# Varying a nanobody against a DUF1318 protein

A glutamate juts from a helix of our target, a DUF1318 domain-containing protein from Enterobacterales, placing a negative charge right beside a greasy leucine. The binder is a nanobody modelled against this mixed surface.

Target sequence: MKKRVLWLMAIGGLFSSMAMALTLDEAKTQGRLGETLSGYVAPVKQDAQTLELVSRINNGRSEQYQQVAQANHITIDQVARMAGQKLVARAQPGEYVRGINGQWLKK

Starting nanobody: QVQLQESGGGLVQPGGSLRLSCAASGFTLSSHTMYWVRQAPGEGREWVSVIQRVLGETYYADSVKGRFTIARDNVKNTLYLLMDSLKSDDTAVYYCAAKVIRPGTMDYSRHWGQGTQVTVSS

Predicted complex (target, then binder):
Amino acid sequence: MKKRVLWLMAIGGLFSSMAMALTLDEAKTQGRLGETLSGYVAPVKQDAQTLELVSRINNGRSEQYQQVAQANHITIDQVARMAGQKLVARAQPGEYVRGINGQWLKK
Amino acid sequence: QVQLQESGGGLVQPGGSLRLSCAASGFTLSSHTMYWVRQAPGEGREWVSVIQRVLGETYYADSVKGRFTIARDNVKNTLYLLMDSLKSDDTAVYYCAAKVIRPGTMDYSRHWGQGTQVTVSS
């Protein structure tokens, strides 16, 4: 089987939802993604499963940050950066964090 | 109604270039994670590139990294795939897709275009 066909089966698993059971905490522990100072997660691994999870988590965060920003009369970017500082600081040993310049640091 | 219309495919020699377009109507491209996906004859669909809704970050499958560029034009509400250094293995029908994620389920709707054929042949 060609390597391209093998990873297409992993994408098919996303549609059947078995491979999409990963939680954010599991993905952080596995080093698949990490917290950033922007307040959004970014993929450490750029496979389809990780990219799907990143999209889902960040969409939910963007909506939450918008609600907090409106309630406090500040910008969504301000809320996101405040959250990012806390989330990066709280990252557990072995988890990845990234600053604005795109460099990963394993805690 | 959400509609996606791909164009720009064709027959090209190895090493050649193409620009695919995906015109969107009924929704705003920047409000969704957008994908290019391809399907070669006799094979399943393979993701090619993604531009994430949040921050507009772009990612590529290893097979196309360094050769393809995803871009969007929010004024024209159009997604692009700039394809350089084309190889015979790139022969496929190319689709653009918008993903809509429903909270609390693993079921999500994805809007697809009808596809555009890219054929790389000497």
């Amino acid at each position: 089987m060609k390597k391209r066909v093998l990873w297409l089966m992993a994408i098919g698993g996303l549609f059947s939802s078995m491979a999409m059971a990963l939680t954010l905490d599991e993905a952080k522990t596995q080093g698949r993604l990490g917290e950033t100072l922007s307040g959004y997660v970014a993929p450490v691994k750029q496979d389809a499963q990780t990219l799907e999870l990143v999209s889902r988590i960040n969409n939910g965060r963007s909506e939450q940050y918008q609600q907090v920003a409106q309630a406090n009369h500040i910008t969504i970017d301000q809320v996101a950066r405040m959250a990012g500082q806390k989330l990066v600081a709280r990252a557990q040993p072995g988890e990845y964090v990234r600053g604005i310049n795109g460099q990963w640091l394993k805690k | 109604q959400v509609q996606l219309q791909e164009s720009g495919g064709g027959l090209v020699q190895p090493g050649g270039s193409l620009r695919l377009s995906c015109a969107a109507s009924g929704f705003t491209l920047s409000s969704h994670t957008m994908y290019w996906v391809r399907q070669a004859p006799g094979e399943g669909r393979e993701w090619v590139s993604v531009i994430q809704r949040v921050l507009g970050e772009t990612y590529y499958a290893d097979s196309v990294k360094g050769r393809f560029t995803i871009a969007r034009d929010n004024v024209k509400n159009t997604l692009y795939l700039l394809m350089d250094s084309l190889k015979s293995d790139d022969t496929a029908v190319y689709y653009c897709a918008a993903k809509v994620i429903r909270p609390g389920t693993m079921d999500y709707s994805r809007h697809w275009g009808q596809g555009t054929q890219v054929t790389v042949s000497s």

Residues are numbered sequentially along each chain, not by an antibody scheme. Every structure and outcome here reflects a computed view of the interface, and none is measured in a lab.

The glutamate is target E52, which starts out hydrogen-bonded to binder Y35 and salt-bridged to binder K99. The binder's second recognition loop, CDR2, meets target residues including Y40, L51 and N59.

## K99L and Y108R

What happens when CDR3's positive charge moves through K99L and Y108R? Computed binding goes up. Binder L99 gives up the lysine's salt bridge and only grazes target E52 and S55, while R108 bridges to E52 from a position that had no steady contact. The pose also shifts, and neither swap can take the credit alone. Both are carried forward.

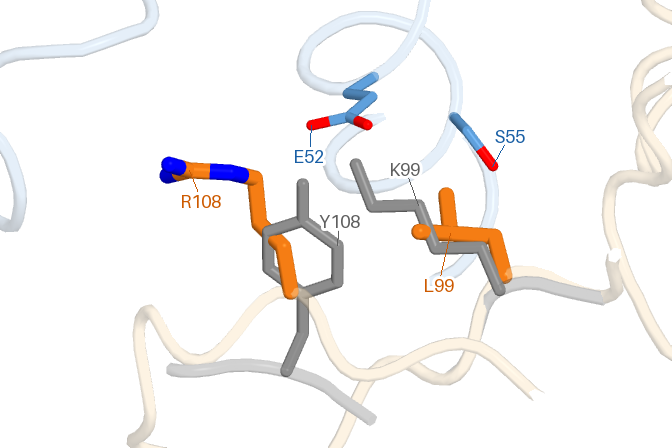
K99L and Y108R near target E52 and S55, with the old binder laid onto the new pose, old side chains gray, new ones orange and target residues blue. Throughout, dashed lines are the polar contacts of just the one model drawn; the text goes by what most predictions agree on, which may be fewer bonds.

## Q52H

Can histidine replace glutamine in CDR2? Q52H is predicted to destabilize the complex severely. Binder Q52 hydrogen-bonds to the backbone of target L51 and rests against S55, whereas the variant has no reliable pose. A rigid ring may fit poorly so close to the helix.

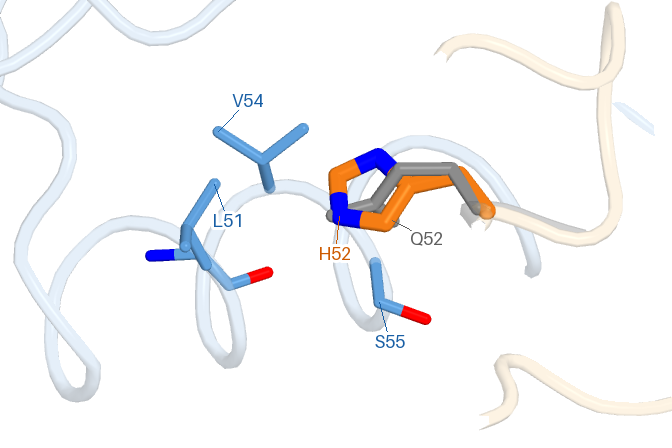
Q52H laid onto the earlier pose, beside target L51, V54 and S55.

## L55Y and Y59L

What if CDR2's leucine and tyrosine trade places? With L55Y and Y59L, the modelled interface deteriorates sharply. Binder L55 normally lies against target Y40, and binder Y59 against target P43, Q46 and L51. The variant cannot be placed with confidence, and either swap could be responsible.

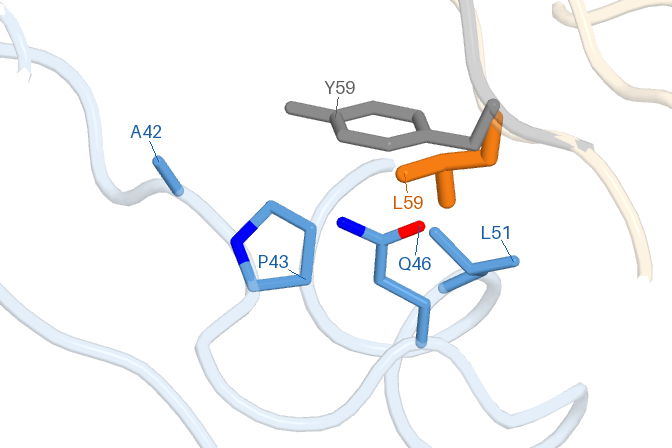
Y59L laid onto the earlier pose, with target A42, P43, Q46 and L51.

## R108H

How does histidine fare at binder position 108? R108H leaves computed binding about level. The salt bridge to target E52 disappears, and the shorter, mostly neutral histidine only brushes target R56. That suggests this bridge is dispensable, though the best design so far keeps R108.

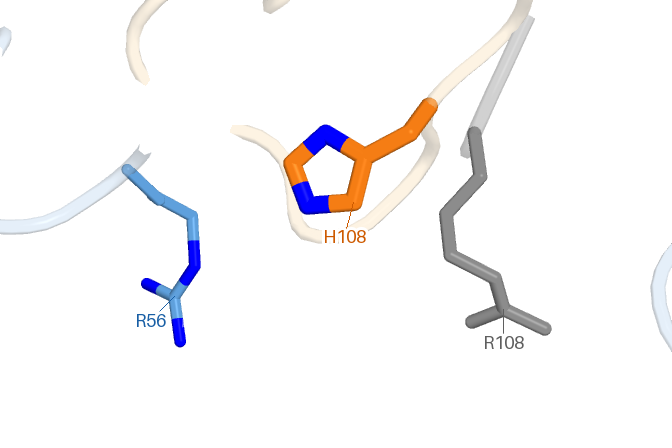
R108H near target R56, with the old binder laid onto the new pose.

## T33R and V54M

Is there room for longer side chains in CDR1 and CDR2? Together, T33R and V54M are computed to be highly unfavorable. Beforehand, binder T33 touches and hydrogen-bonds to target S55, and binder V54 nestles against target Y40 and N58. Afterward, no dependable pose emerges. Crowding is plausible, but cannot be pinned on either position.

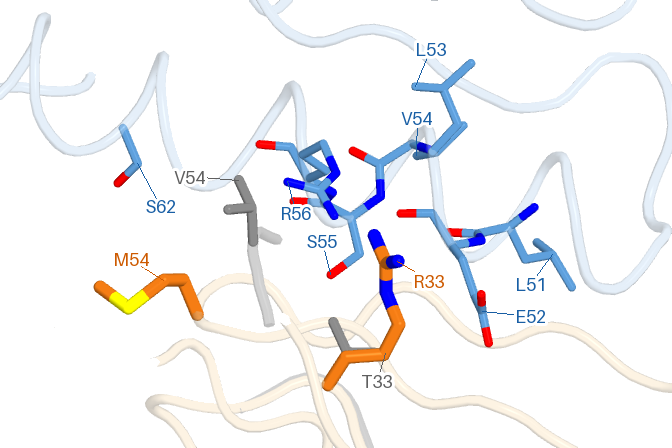
T33R and V54M laid onto the earlier pose, along target L51 through R56 and S62.

## E57V and R108K

What do E57V and R108K do as a pair? The modelled interface is about as good as before. Binder E57's salt bridge to target R98 goes, as does binder R108's to target E52, and neither replacement finds a steady partner. Ion pairs often gain little over contact with water, which may explain the tolerance. Neither swap is kept.

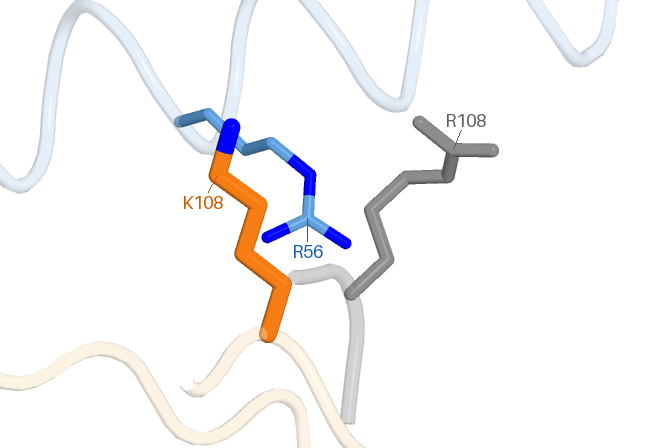
R108K near target R56, with the old binder laid onto the new pose.

## Q52T

Does a smaller polar residue suit binder position 52? Q52T sends computed binding far down. With no trustworthy pose, nothing can be seen replacing glutamine's contacts with target L51 and S55. Threonine is short and branches close to the backbone, so it may lack the reach.

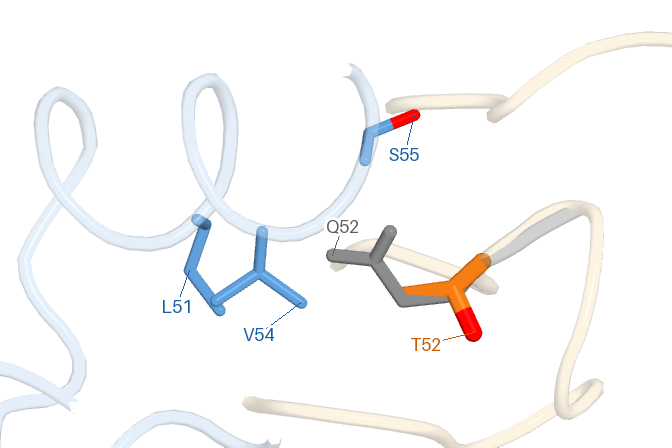
Q52T laid onto the earlier pose, facing target L51, V54 and S55.

## Y35F

What does removing a hydroxyl from CDR1 do? Y35F is computed to be neutral and is not kept. In the best design so far, binder Y35 has already lost its initial hydrogen bond and only skims target L51 and E52, so there is probably little to lose. F35 makes no steady contact, while binder L99 settles against target E52.

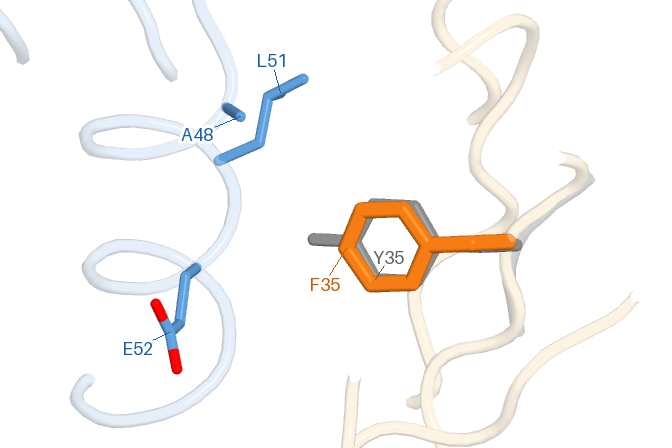
Y35F beside target A48, L51 and E52.

## R110Y

How does an aromatic ring compare with a charge at binder position 110? R110Y is predicted to stabilize the complex and is carried forward. The arginine forms a salt bridge with target E52. The tyrosine hydrogen-bonds to that glutamate and also leans on target L14. Its advantage may lie in serving polar and nonpolar neighbors at once.

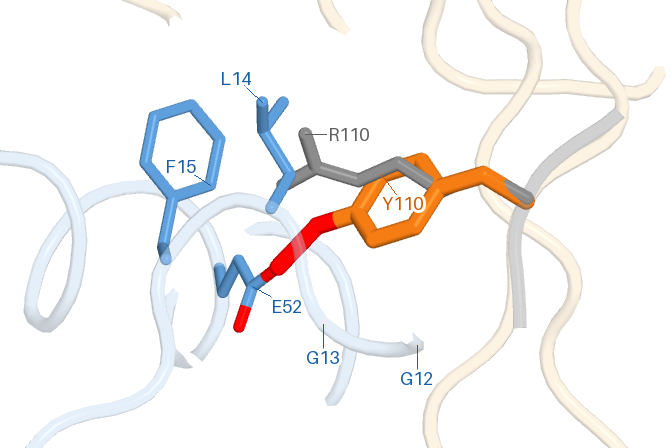
R110Y with target G12, G13, L14, F15 and E52, the old binder laid onto the new pose.

## T33S

Does the methyl group of binder T33 matter? T33S makes no real difference to computed binding. Serine keeps the hydrogen bond to target S55 but loses the packing there, while binder Y110 gains packing against target E52. The shared hydroxyl may be the useful part. T33 stays.

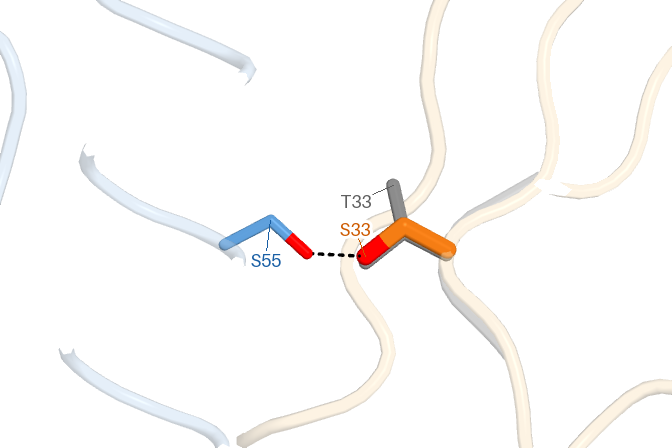
T33S next to target S55.

## S109Y

What follows from another tyrosine in CDR3? S109Y is predicted to boost binding and joins the best design so far. Neither the serine nor the tyrosine touches the target steadily, so the contacts do not explain the gain. An effect on loop shape is only a guess.

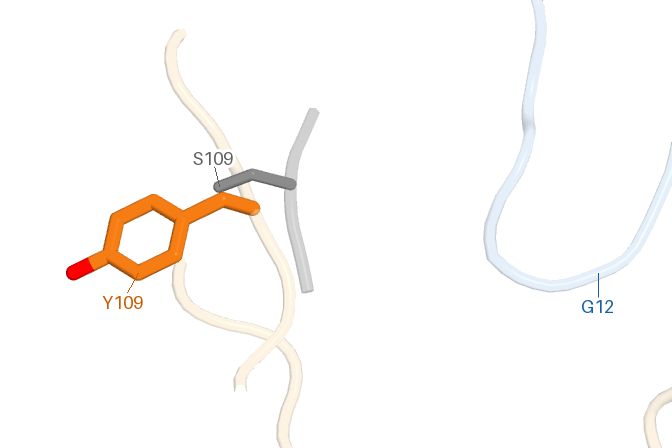
S109Y shown with target G12.

## Y35R and M106T

How do Y35R in CDR1 and M106T in CDR3 fare together? Computed binding goes down. Binder R35 turns a glancing contact into a salt bridge with target E52, while position 106 just brushes target R56 before and after. The cost could come from burying a charge or from changing the loop, but the new bridge evidently does not cover it.

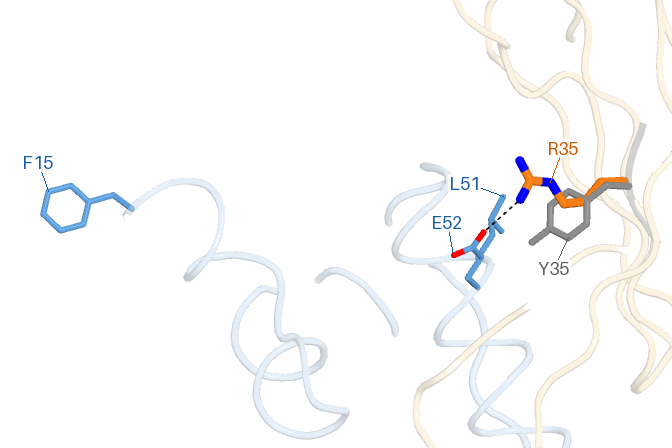
Y35R among target F15, L51 and E52.

## R108L

Can binder position 108 take a hydrophobic residue? With R108L, predicted binding holds steady. Arginine's packing and salt bridge with target E52 give way to faint contact with target M20 and R56.

Changes elsewhere may offset one another. Binder M106 gains a backbone hydrogen bond to target R56, and binder W112 meets target F15. Meanwhile, binder Q52 loses its bond to target L51, and binder I101 its packing against target R56. R108 is retained.

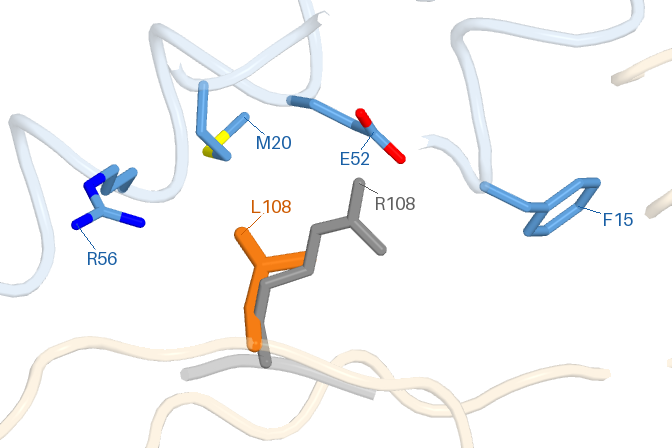
R108L with target F15, M20, E52 and R56.

## Q52M

What about methionine at binder position 52? With Q52M, the modelled interface improves, and the swap is kept. Glutamine's hydrogen bond to the backbone of target L51 is exchanged for packing against target L51 and V54. Methionine shares glutamine's long, flexible build, which histidine and threonine lack. Shape therefore seems to matter more than hydrogen bonding, with a nonpolar tip suiting these neighbors.

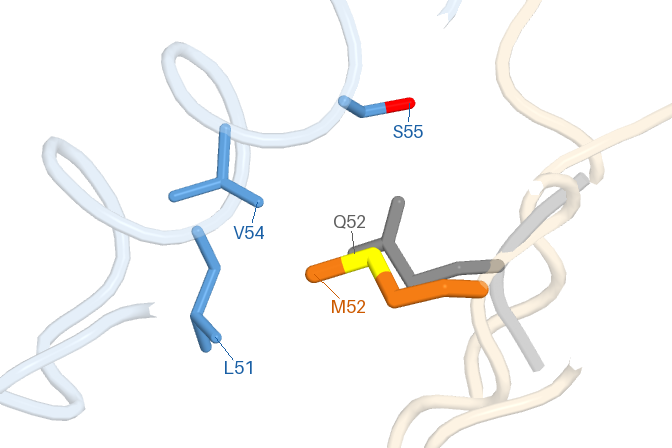
Q52M beside target L51, V54 and S55.

## Y59F and L99R

What comes of combining Y59F with L99R? The pair is predicted to diminish binding greatly. Binder F59 still covers target P43, Q46 and L51, and binder R99 packs and forms a salt bridge with target E52, which leucine hardly reached.

However, the pose shifts. Binder I101 loses its packing against target S55 and R56, while binder M52 picks up S55. The arginine may be displacing CDR3, though the missing hydroxyl at position 59 cannot be ruled out.

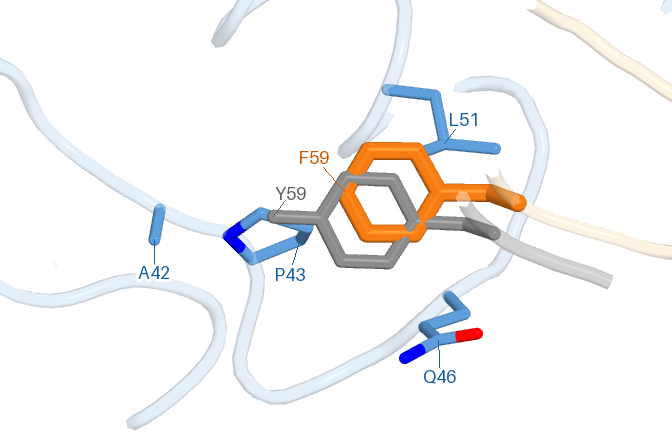
Y59F with target A42, P43, Q46 and L51.

## Y59S

Can serine stand in for tyrosine at binder position 59? Y59S is computed to be strongly unfavorable. Tyrosine spans target P43, Q46 and L51, and the serine variant finds no convincing pose. Since this swap comes alone and retains a hydroxyl, it points to the large ring as an anchor.

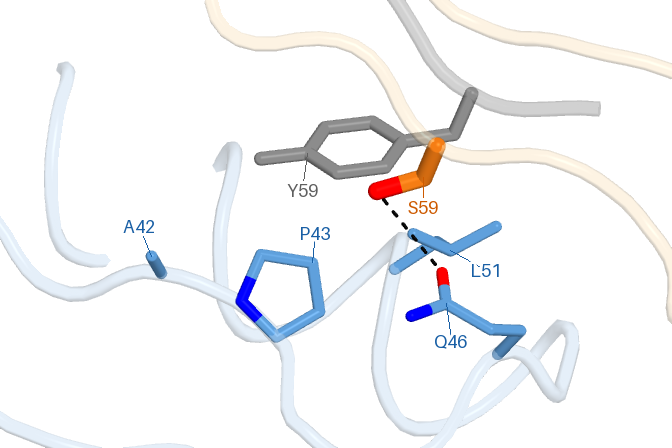
Y59S laid onto the earlier pose, near target A42, P43, Q46 and L51.

## The final design

The best design overall carries Q52M, K99L, Y108R, S109Y and R110Y. Its computed binding is far better than the starting nanobody's, and its interface is predicted with confidence.

Final nanobody: QVQLQESGGGLVQPGGSLRLSCAASGFTLSSHTMYWVRQAPGEGREWVSVIMRVLGETYYADSVKGRFTIARDNVKNTLYLLMDSLKSDDTAVYYCAALVIRPGTMDRYYHWGQGTQVTVSS

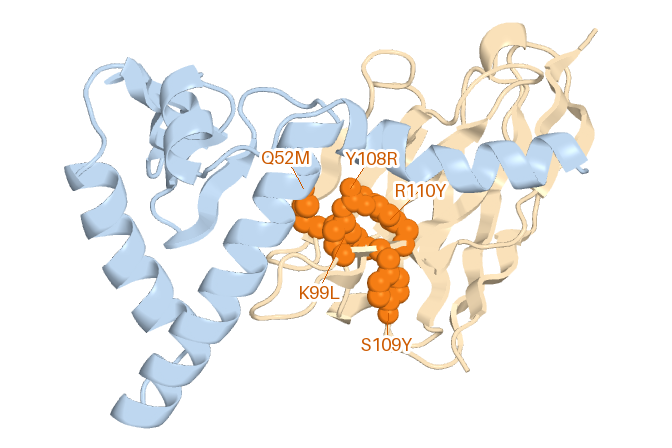
The whole final complex, with the target pale blue, the binder pale orange and side chains that differ from the start as orange spheres.

## What this target wants

The predictions favor close packing around target L51. That means a long, flexible, nonpolar side chain at binder position 52 and a tyrosine at 59, joined by binder W47 and V50. Next to target S55, binder position 33 accepts a small hydroxyl residue, either threonine or serine.

Around target E52, the favored binder has tyrosine at 110, offering both a ring and a hydrogen bond. Leucine at 99 belongs to the best combination, although it is never tested alone, and position 108 tolerates varied chemistry. Tyrosine at 109 helps for reasons the contacts leave open.

The rest of the modelled interface includes binder V54 and L55 on target Y40, binder I101 on target S55 and R56, and binder W112 on target I11 and F15. No variant isolates their contributions.

The predictions disfavor histidine or threonine at binder position 52 and serine at 59, as well as the pairs that put arginine at 33, 35 or 99 and the exchange between 55 and 59. Salt bridges are a poor guide here: some vanish at no predicted cost, and others appear in variants that fare worse. Preserving the fit against the helix looks like the better bet.